The site posed a problem of mixed chemistry: a binder had to cover nonpolar side chains on a helix and the neighboring strands while accommodating the histidines and carboxylates around them, which are costly to bury without partners. The target was a DUF6894 domain-containing protein from Methylobacterium oxalidis, and the binder an 84-residue helical minibinder. Nothing was measured in a laboratory; both the structures and the verdict on each change were computed.

Target sequence: MMLRQWATGAVLTAKTRVPRFFFDIHDGETIHDEEGHNIANLDAARAHARHALSEMLAYELRQGNTPSIRVHVRNEAGAHVLTARGRGEVLIDEAPEGVACTRVENAESGTLSPLDRAAQHAMAAQRAIDADGSAALRHWADMLVWAIERAILRRPNAASRRKPE

Starting binder: DDDDDEEFLSEFKREMRKWRYKIILALVQLKHKIKNGDDEEEIEKVIEKIIRYAKKELRVIIYYLKKAAGNPKLLEAIIDYILA

Predicted starting complex, target first:
């Protein structure tokens, strides 16, 4: 009967400890986070992962790359608690005047087509709706942007909008 | 030859990216700790970590500059990467 031992371990887990999270980076290879970071809770770890990922993507984009990066977050027990994943690309369509590299040497006299102007306005509306927080309108704004971009790709001169090869 | 030069530069960029990512993570951590008003000892530990990683990044730069000595094409490519 009563061989139940007194379990005092829960009392000994002091609440003053700051959790530690480990941020492993996967970009085709694995970069292990050996030291970790003291972060108050999972919500803060999520914010750190998002922020760090955005900075890593920006760094790669500035270098002319098309990154695909995952940040895997582990707790002190080694358990996976979240993943932040991001991709980035910069697409530059040049006029058919044969600018070969990343340099743009044409005059900034470009008159946007009406559909290109529509795309700019739709993206601005999308940002404003996101800032306002209207979930219902966000769906429609996303669809509008998608539809305009698709229409631009279908124009007879869509080839001038792709990298000439 | 040109193939060896391309492998050399690829290896250099890979090592630089590794330490750059580690530094970015630590800098983001530092920024959040400052905003949250964490104690000075915790902030100092993060600064010391950033310094260690920056020293390793510098060693990568020095190693590859020394290995590229005598090859102006590789030296220019390394310098262009660092300046970017």
């Amino acid at each position: 009967m009563m061989l139940r031992q007194w379990a005092t371990g829960a009392v000994l887990t002091a609440k003053t400890r700051v959790p530690r999270f480990f941020f492993d980076i996967h970009d085709g290879e694995t970069i292990h986070d050996e030291e970790g970071h003291n972060i108050a809770n999972l919500d803060a770890a999520r914010a750190h992962a998002r922020h760090a990922l955005s900075e890593m993507l920006a760094y790669e984009l500035r270098q002319g790359n098309t990154p695909s990066i995952r940040v895997h977050v582990r707790n002190e027990a080694g358990a996976h608690v979240l993943t932040a994943r991001g991709r980035g690309e910069v697409l530059i369509d040049e006029a058919p005047e044969g600018v070969a590299c990343t340099r743009v040497e044409n005059a900034e006299s470009g008159t946007l087509s009406p559909l290109d102007r529509a795309a700019q306005h739709a993206m601005a509306a999308q940002r404003a709706i996101d800032a306002d927080g209207s979930a219902a309108l966000r769906h429609w704004a996303d669809m509008l942007v998608w539809a305009i971009e698709r229409a631009i790709l279908r124009r007879p001169n869509a080839a001038s909008r792709r990298k000439p090869e | 030859d040109d193939d060896d030069d391309e492998e050399f530069l690829s290896e250099f960029k890979r090592e630089m990216r590794k330490w750059r990512y580690k530094i970015i993570l630590a800098l983001v951590q530092l920024k959040h700790k400052i905003k949250n008003g964490d104690d000075e000892e915790e902030i100092e530990k993060v600064i010391e970590k950033i310094i260690r990683y920056a020293k390793k990044e510098l060693r990568v730069i020095i190693y590859y500059l020394k290995k590229a000595a005598g090859n102006p094409k590789l030296l220019e490519a390394i310098i262009d990467y660092i300046l970017a």

In the starting model, the binder's first helix laid Tyr21, Ile24, Leu25 and Val28 across the target, chiefly along its helix from His48 to Glu60. The second helix reached the target loop bearing Glu35 and Gly36, and the third touched target Tyr59. Each mutant was built from the incumbent, the best design so far, and compared with it.

The first mutant, V28I with H32Y on the first helix, left the modelled interface essentially unchanged. Isoleucine kept valine's contacts with target His51 and Ala52 but not His48, which the tyrosine met instead, giving up histidine's hydrogen bond to target His51. The starting design remained the incumbent.

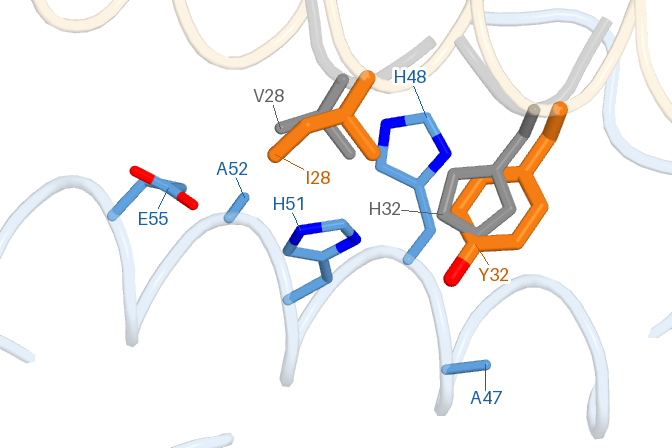
V28I and H32Y are shown beside target His48, His51 and Ala52, with old side chains gray, new ones orange and target residues blue. Only one of the repeated predictions is pictured each time, with dashes for its possible hydrogen bonds; a bond that most other predictions lack is treated as absent in the text.

With I24A and A84M, the modelled interface deteriorated. Ile24 had rested against target Glu55 and Met56, which alanine scarcely reached. The C-terminal methionine gained contact with target Gln63, but this peripheral addition probably could not repay the loss of central nonpolar surface.

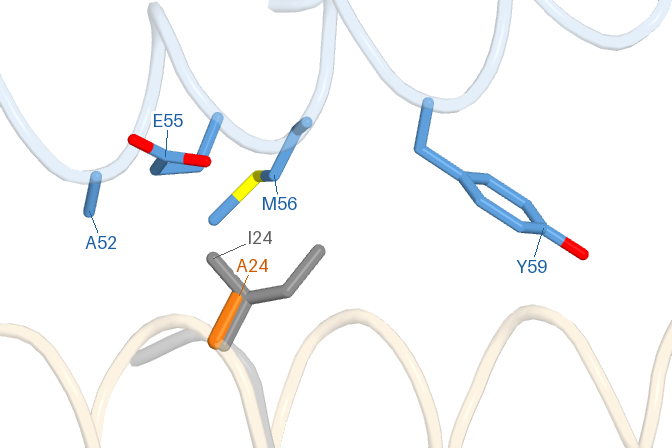
I24A is shown with target Glu55, Met56 and Tyr59.

Combining L25N with K49H made the design less likely to bind, by the model. Leu25 had nestled among target Phe23, Ile25, Ala52 and Met56; asparagine hydrogen-bonded to target His48 instead, plausibly a poor exchange beside so hydrophobic a patch. On the second helix, His49 traded lysine's bond to the backbone of target Gly36 for one to Glu35, and binder Tyr53 lost its own bond to that glutamate.

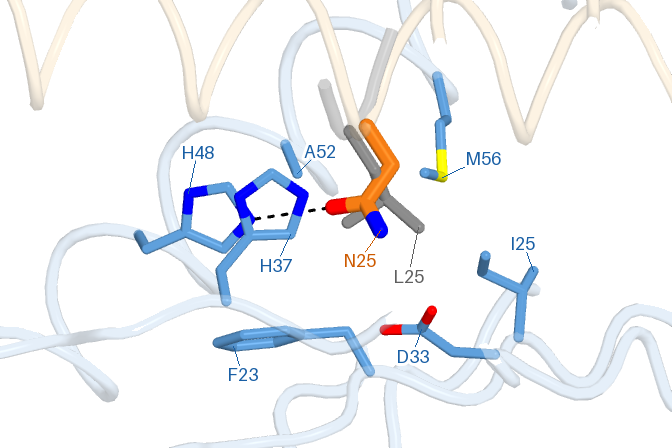
L25N is shown among target Phe23, Ile25, His48, Ala52 and Met56.

The replacements V28I and Y53F worsened the modelled interface. Ile28 met the same target residues as valine had. Phenylalanine, on the second helix, still lay against target Glu35 but lacked the hydroxyl that had bonded to it, the likelier source of the loss.

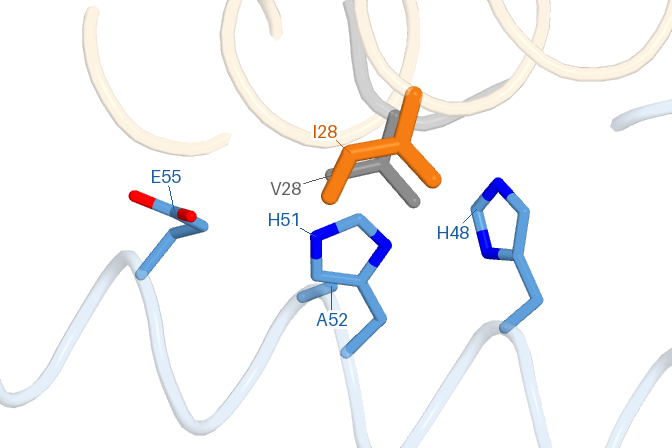
V28I is shown with target His48, His51 and Ala52.

For H32L with R52V, the model judged binding less likely. Leucine leaned on target His48 and His51 in place of a hydrogen bond to the latter. Valine, short and uncharged, could not reproduce the salt bridge from the second helix's Arg52 to target Glu35. Either loss could have contributed.

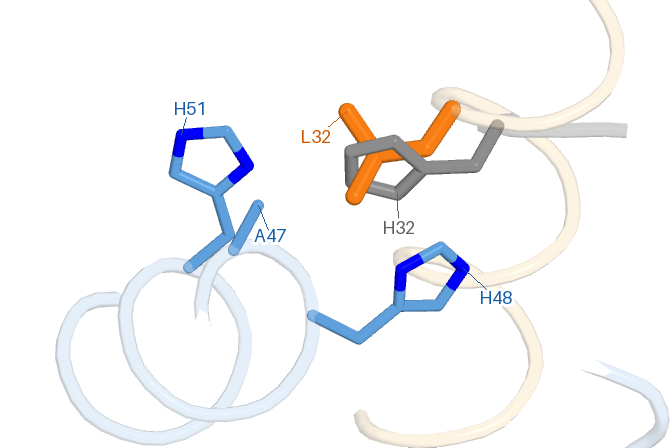
H32L is shown near target Ala47, His48 and His51.

The modelled interface also deteriorated under R14K and K49N. Lys14, early in the first helix, preserved arginine's salt bridge to target Glu29. Asn49 only grazed target Glu35 and lost the bond to the Gly36 backbone, suggesting that this position needed more reach or a positive charge.

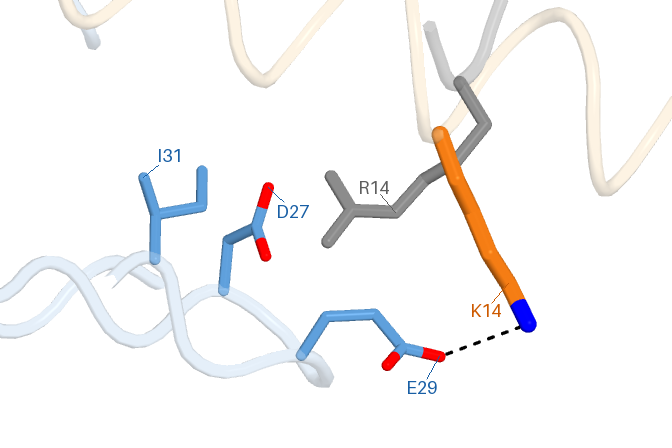
R14K is shown with target Asp27, Glu29 and Ile31.

R14Y and K49R together made no appreciable difference, and were not retained. Tyr14 stayed against target Glu29, while the salt bridge passed to binder Arg17. Arg49, long and cationic like lysine, kept the bond to target Gly36 and added a salt bridge to Glu35.

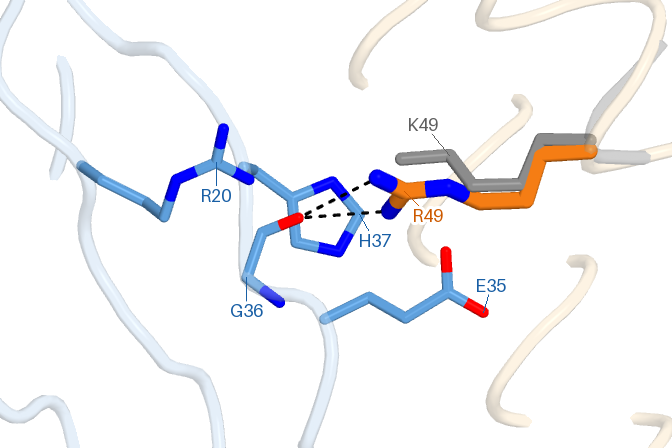
K49R is shown near target Glu35 and Gly36, with the old binder laid onto the new pose.

The mutant carrying R20M and I24A was less likely to bind, by the model. Met20, on the first helix, lay against target Tyr59 as arginine had, but Ala24 made no lasting contact. This repeated setback with alanine pointed toward a need for bulk over target Met56.

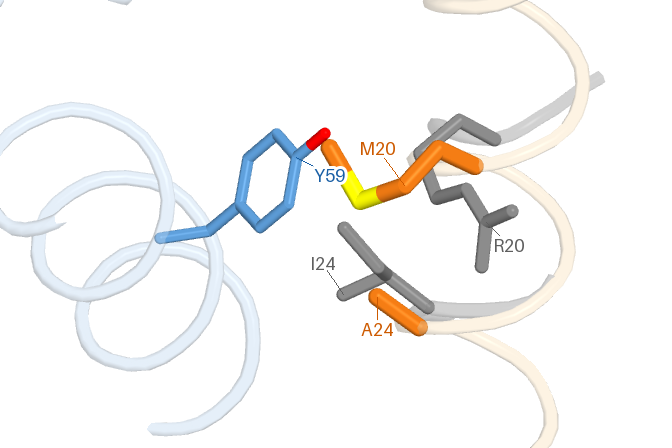
R20M and I24A are shown with target Tyr59, the old binder laid onto the new pose.

Introducing Y21L and K33R degraded the modelled interface. Leucine kept tyrosine's nonpolar contacts with target Ile25, Ile31 and Met56, but lost the contact with Asp27 and the hydrogen bond to Glu60. Position 33, late in the first helix, hardly met the target as either residue, so the missing phenol was the more plausible cause.

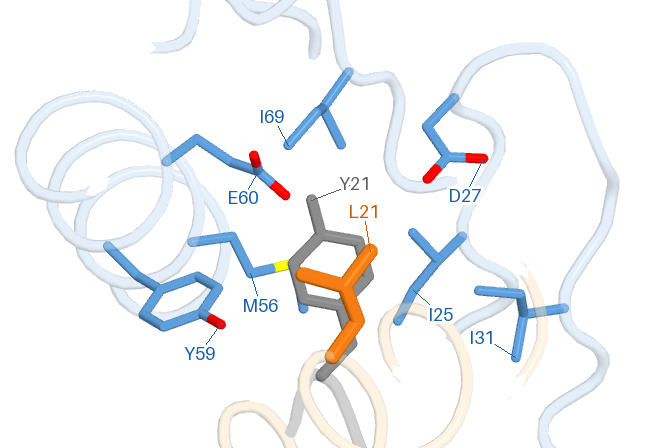
Y21L is shown among target Ile25, Asp27, Ile31, Met56 and Glu60.

Paired instead with K49Y, Y21L again lowered the predicted likelihood of binding. Leucine lost the same contacts, and binder Arg17 again formed a salt bridge to target Glu60, apparently without compensating. Tyr49 exchanged the bond to target Gly36 for one to target Arg20 and lay against Glu35 and His37.

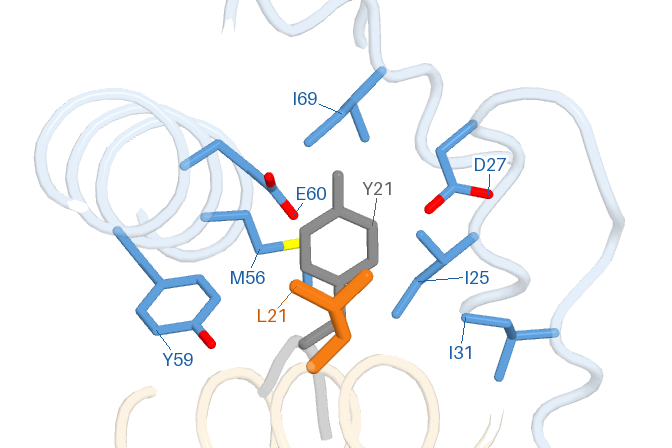
Y21L is shown with target Ile25, Ile31, Met56 and Glu60.

With I24Y and V28I, the modelled interface deteriorated. Tyr24 kept isoleucine's partners, extended to target Tyr59 and hydrogen-bonded to target Arg62, while Ile28 matched valine's contacts. Binder His32 lost its bond to target His51. Two enlarged side chains on one helical face may have disturbed the fit, though the contacts did not clearly explain the result.

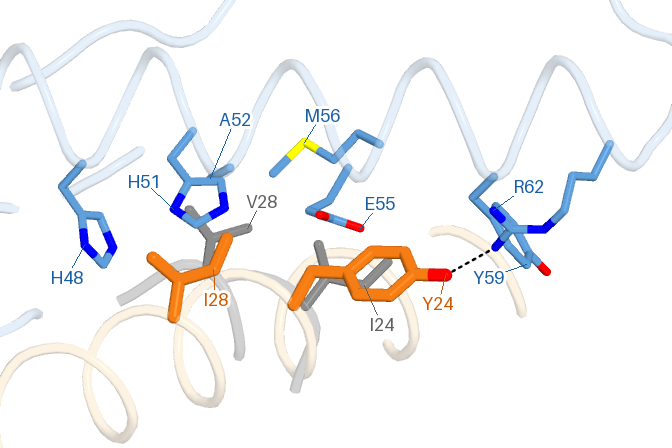
I24Y and V28I are shown along target His51, Glu55, Met56, Tyr59 and Arg62.

The model was indifferent to H32T with A84S, and the incumbent stayed. Threonine had no persistent contact, while the terminal serine hydrogen-bonded to target Gln63, which alanine had only brushed. Either the effects cancelled or the bond from binder His32 to target His51 was dispensable.

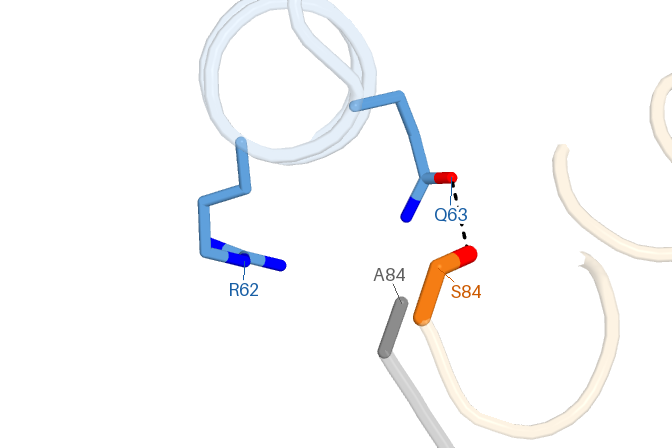
A84S is shown beside target Arg62 and Gln63.

With D38A and K45E, the modelled interface improved, and this mutant became the incumbent. Neither position, one in the loop after the first helix and the other on the second helix, held a steady target contact before or after. Binder Arg17 gained a salt bridge to target Glu60, but losing mutants had shown that too. The benefit was presumably indirect, perhaps through the binder's own fold or charge distribution.

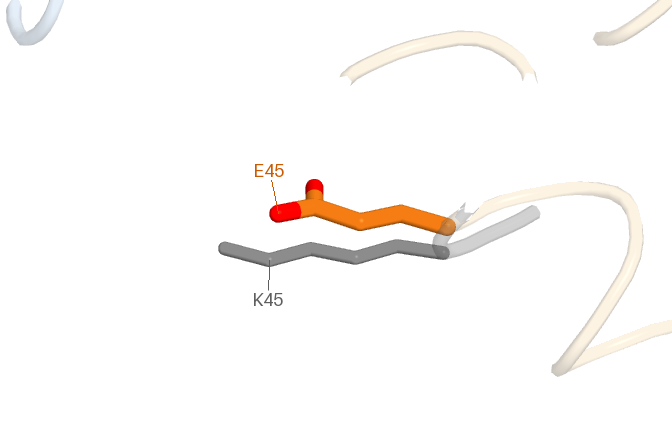
K45E is shown with no target residue close enough to be drawn.

R20H and Q29S, both on the first helix, made the design more likely to bind, by the model, and were carried forward. His20 kept arginine's contact with target Tyr59; Ser29 kept glutamine's contact with target His37 and its backbone hydrogen bond to His48. Nearby, binder Tyr21 gained target Tyr59 and Ile24 gained Ala52, although Leu25 lost Ala52. The shorter side chains may have let the helix settle differently, but neither could be credited alone.

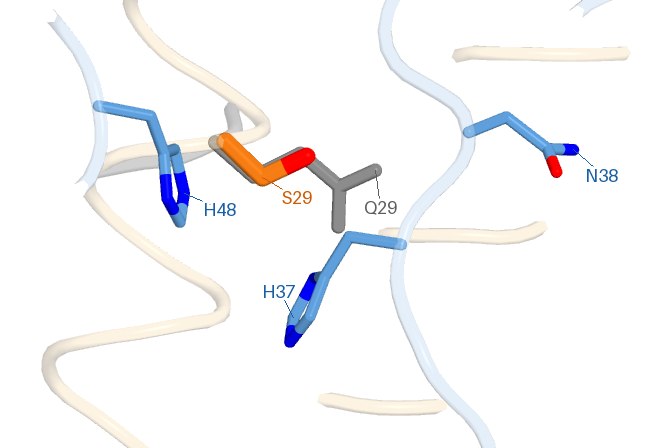
Q29S is shown with target His37, Asn38 and His48.

Against this incumbent, V28T with Y81T was less likely to bind, by the model. Threonine resembles valine in shape but is polar, and it lost contact with target His51. On the third helix, Thr81 lost tyrosine's hydrogen bond to target Tyr59 and scarcely reached Gln63. Both replacements thus thinned the contact surface.

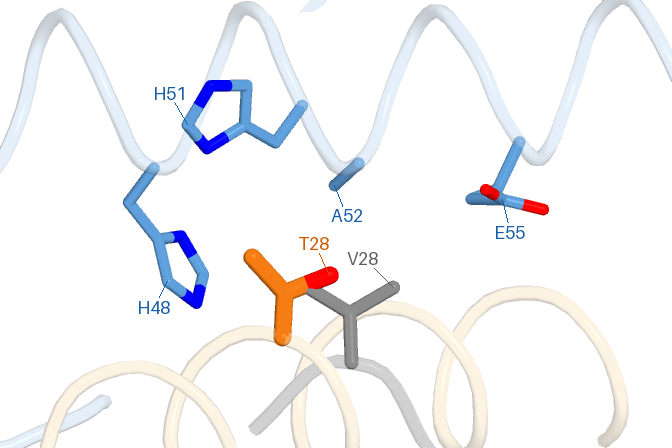
V28T is shown near target His48, His51 and Ala52.

The modelled interface deteriorated with S29N and R52Y. Asn29 retained the backbone bond to target His48 but left His37, and Tyr52 made no sustained contact. As with valine earlier, removing Arg52 abolished a salt bridge to target Glu35, which suggested that its charge mattered.

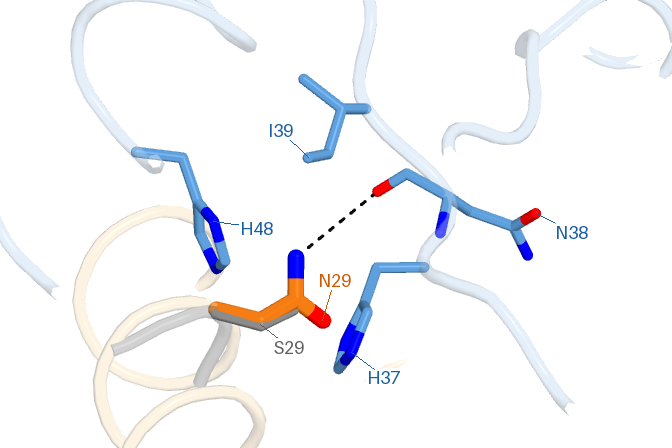
S29N is shown with target His37, Asn38 and His48.

K31D and E45P improved the modelled interface, giving a new incumbent. On the first helix, Asp31 only skimmed target His51, against which lysine had rested. Pro45 lost glutamate's faint contact with target Asn38, and binder Ser29 left target His37. These contacts did not explain the gain; proline may have altered the local backbone of the second helix.

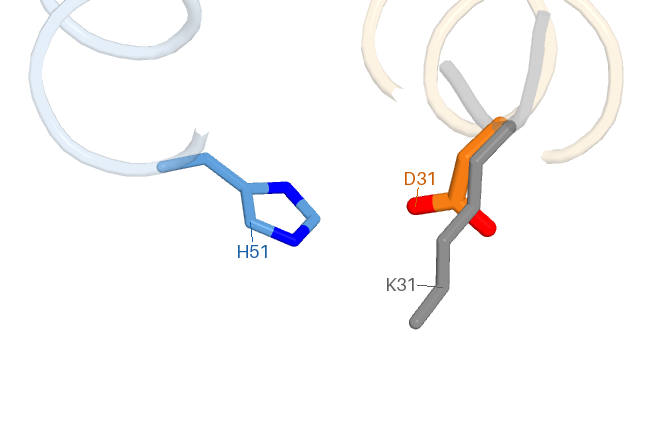
K31D is shown beside target His51.

This was the best design overall, differing from the start by R20H, Q29S, K31D, D38A and K45P. It was far more likely to bind, by the model, and its interface was predicted with confidence.

Final binder: DDDDDEEFLSEFKREMRKWHYKIILALVSLDHKIKNGADEEEIEPVIEKIIRYAKKELRVIIYYLKKAAGNPKLLEAIIDYILA

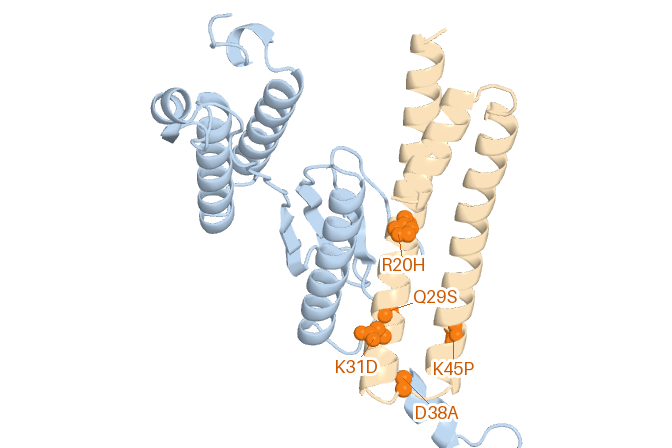
The final complex is shown with the target pale blue, the binder pale orange and the side chains that differ from the start as orange spheres.

Because replacements came in pairs, the preferences of single positions remained inferences. The predictions favored a helix presenting medium-sized aliphatic side chains: binder Ile24 over target Met56, Leu25 against target Phe23 and Ile25, and Val28 against target His48, His51 and Ala52. Binder position 21 was best served by tyrosine, which combined nonpolar packing with a hydrogen bond to target Glu60. Around target Glu35 and Gly36, the model preferred long cations at binder positions 49 and 52 and a tyrosine hydroxyl at 53, while binder Tyr81 supplied a bond to target Tyr59.

The edges appeared more permissive: binder positions 14 and 32 tolerated some substitution, and the predicted gains came with shorter side chains at 20, 29 and 31 and changes outside the contact surface at 38 and 45. The predictions argued against shrinking or greatly enlarging Ile24, putting polar side chains at 25 or 28, and stripping the binder of groups that paired with target Glu35 and Glu60.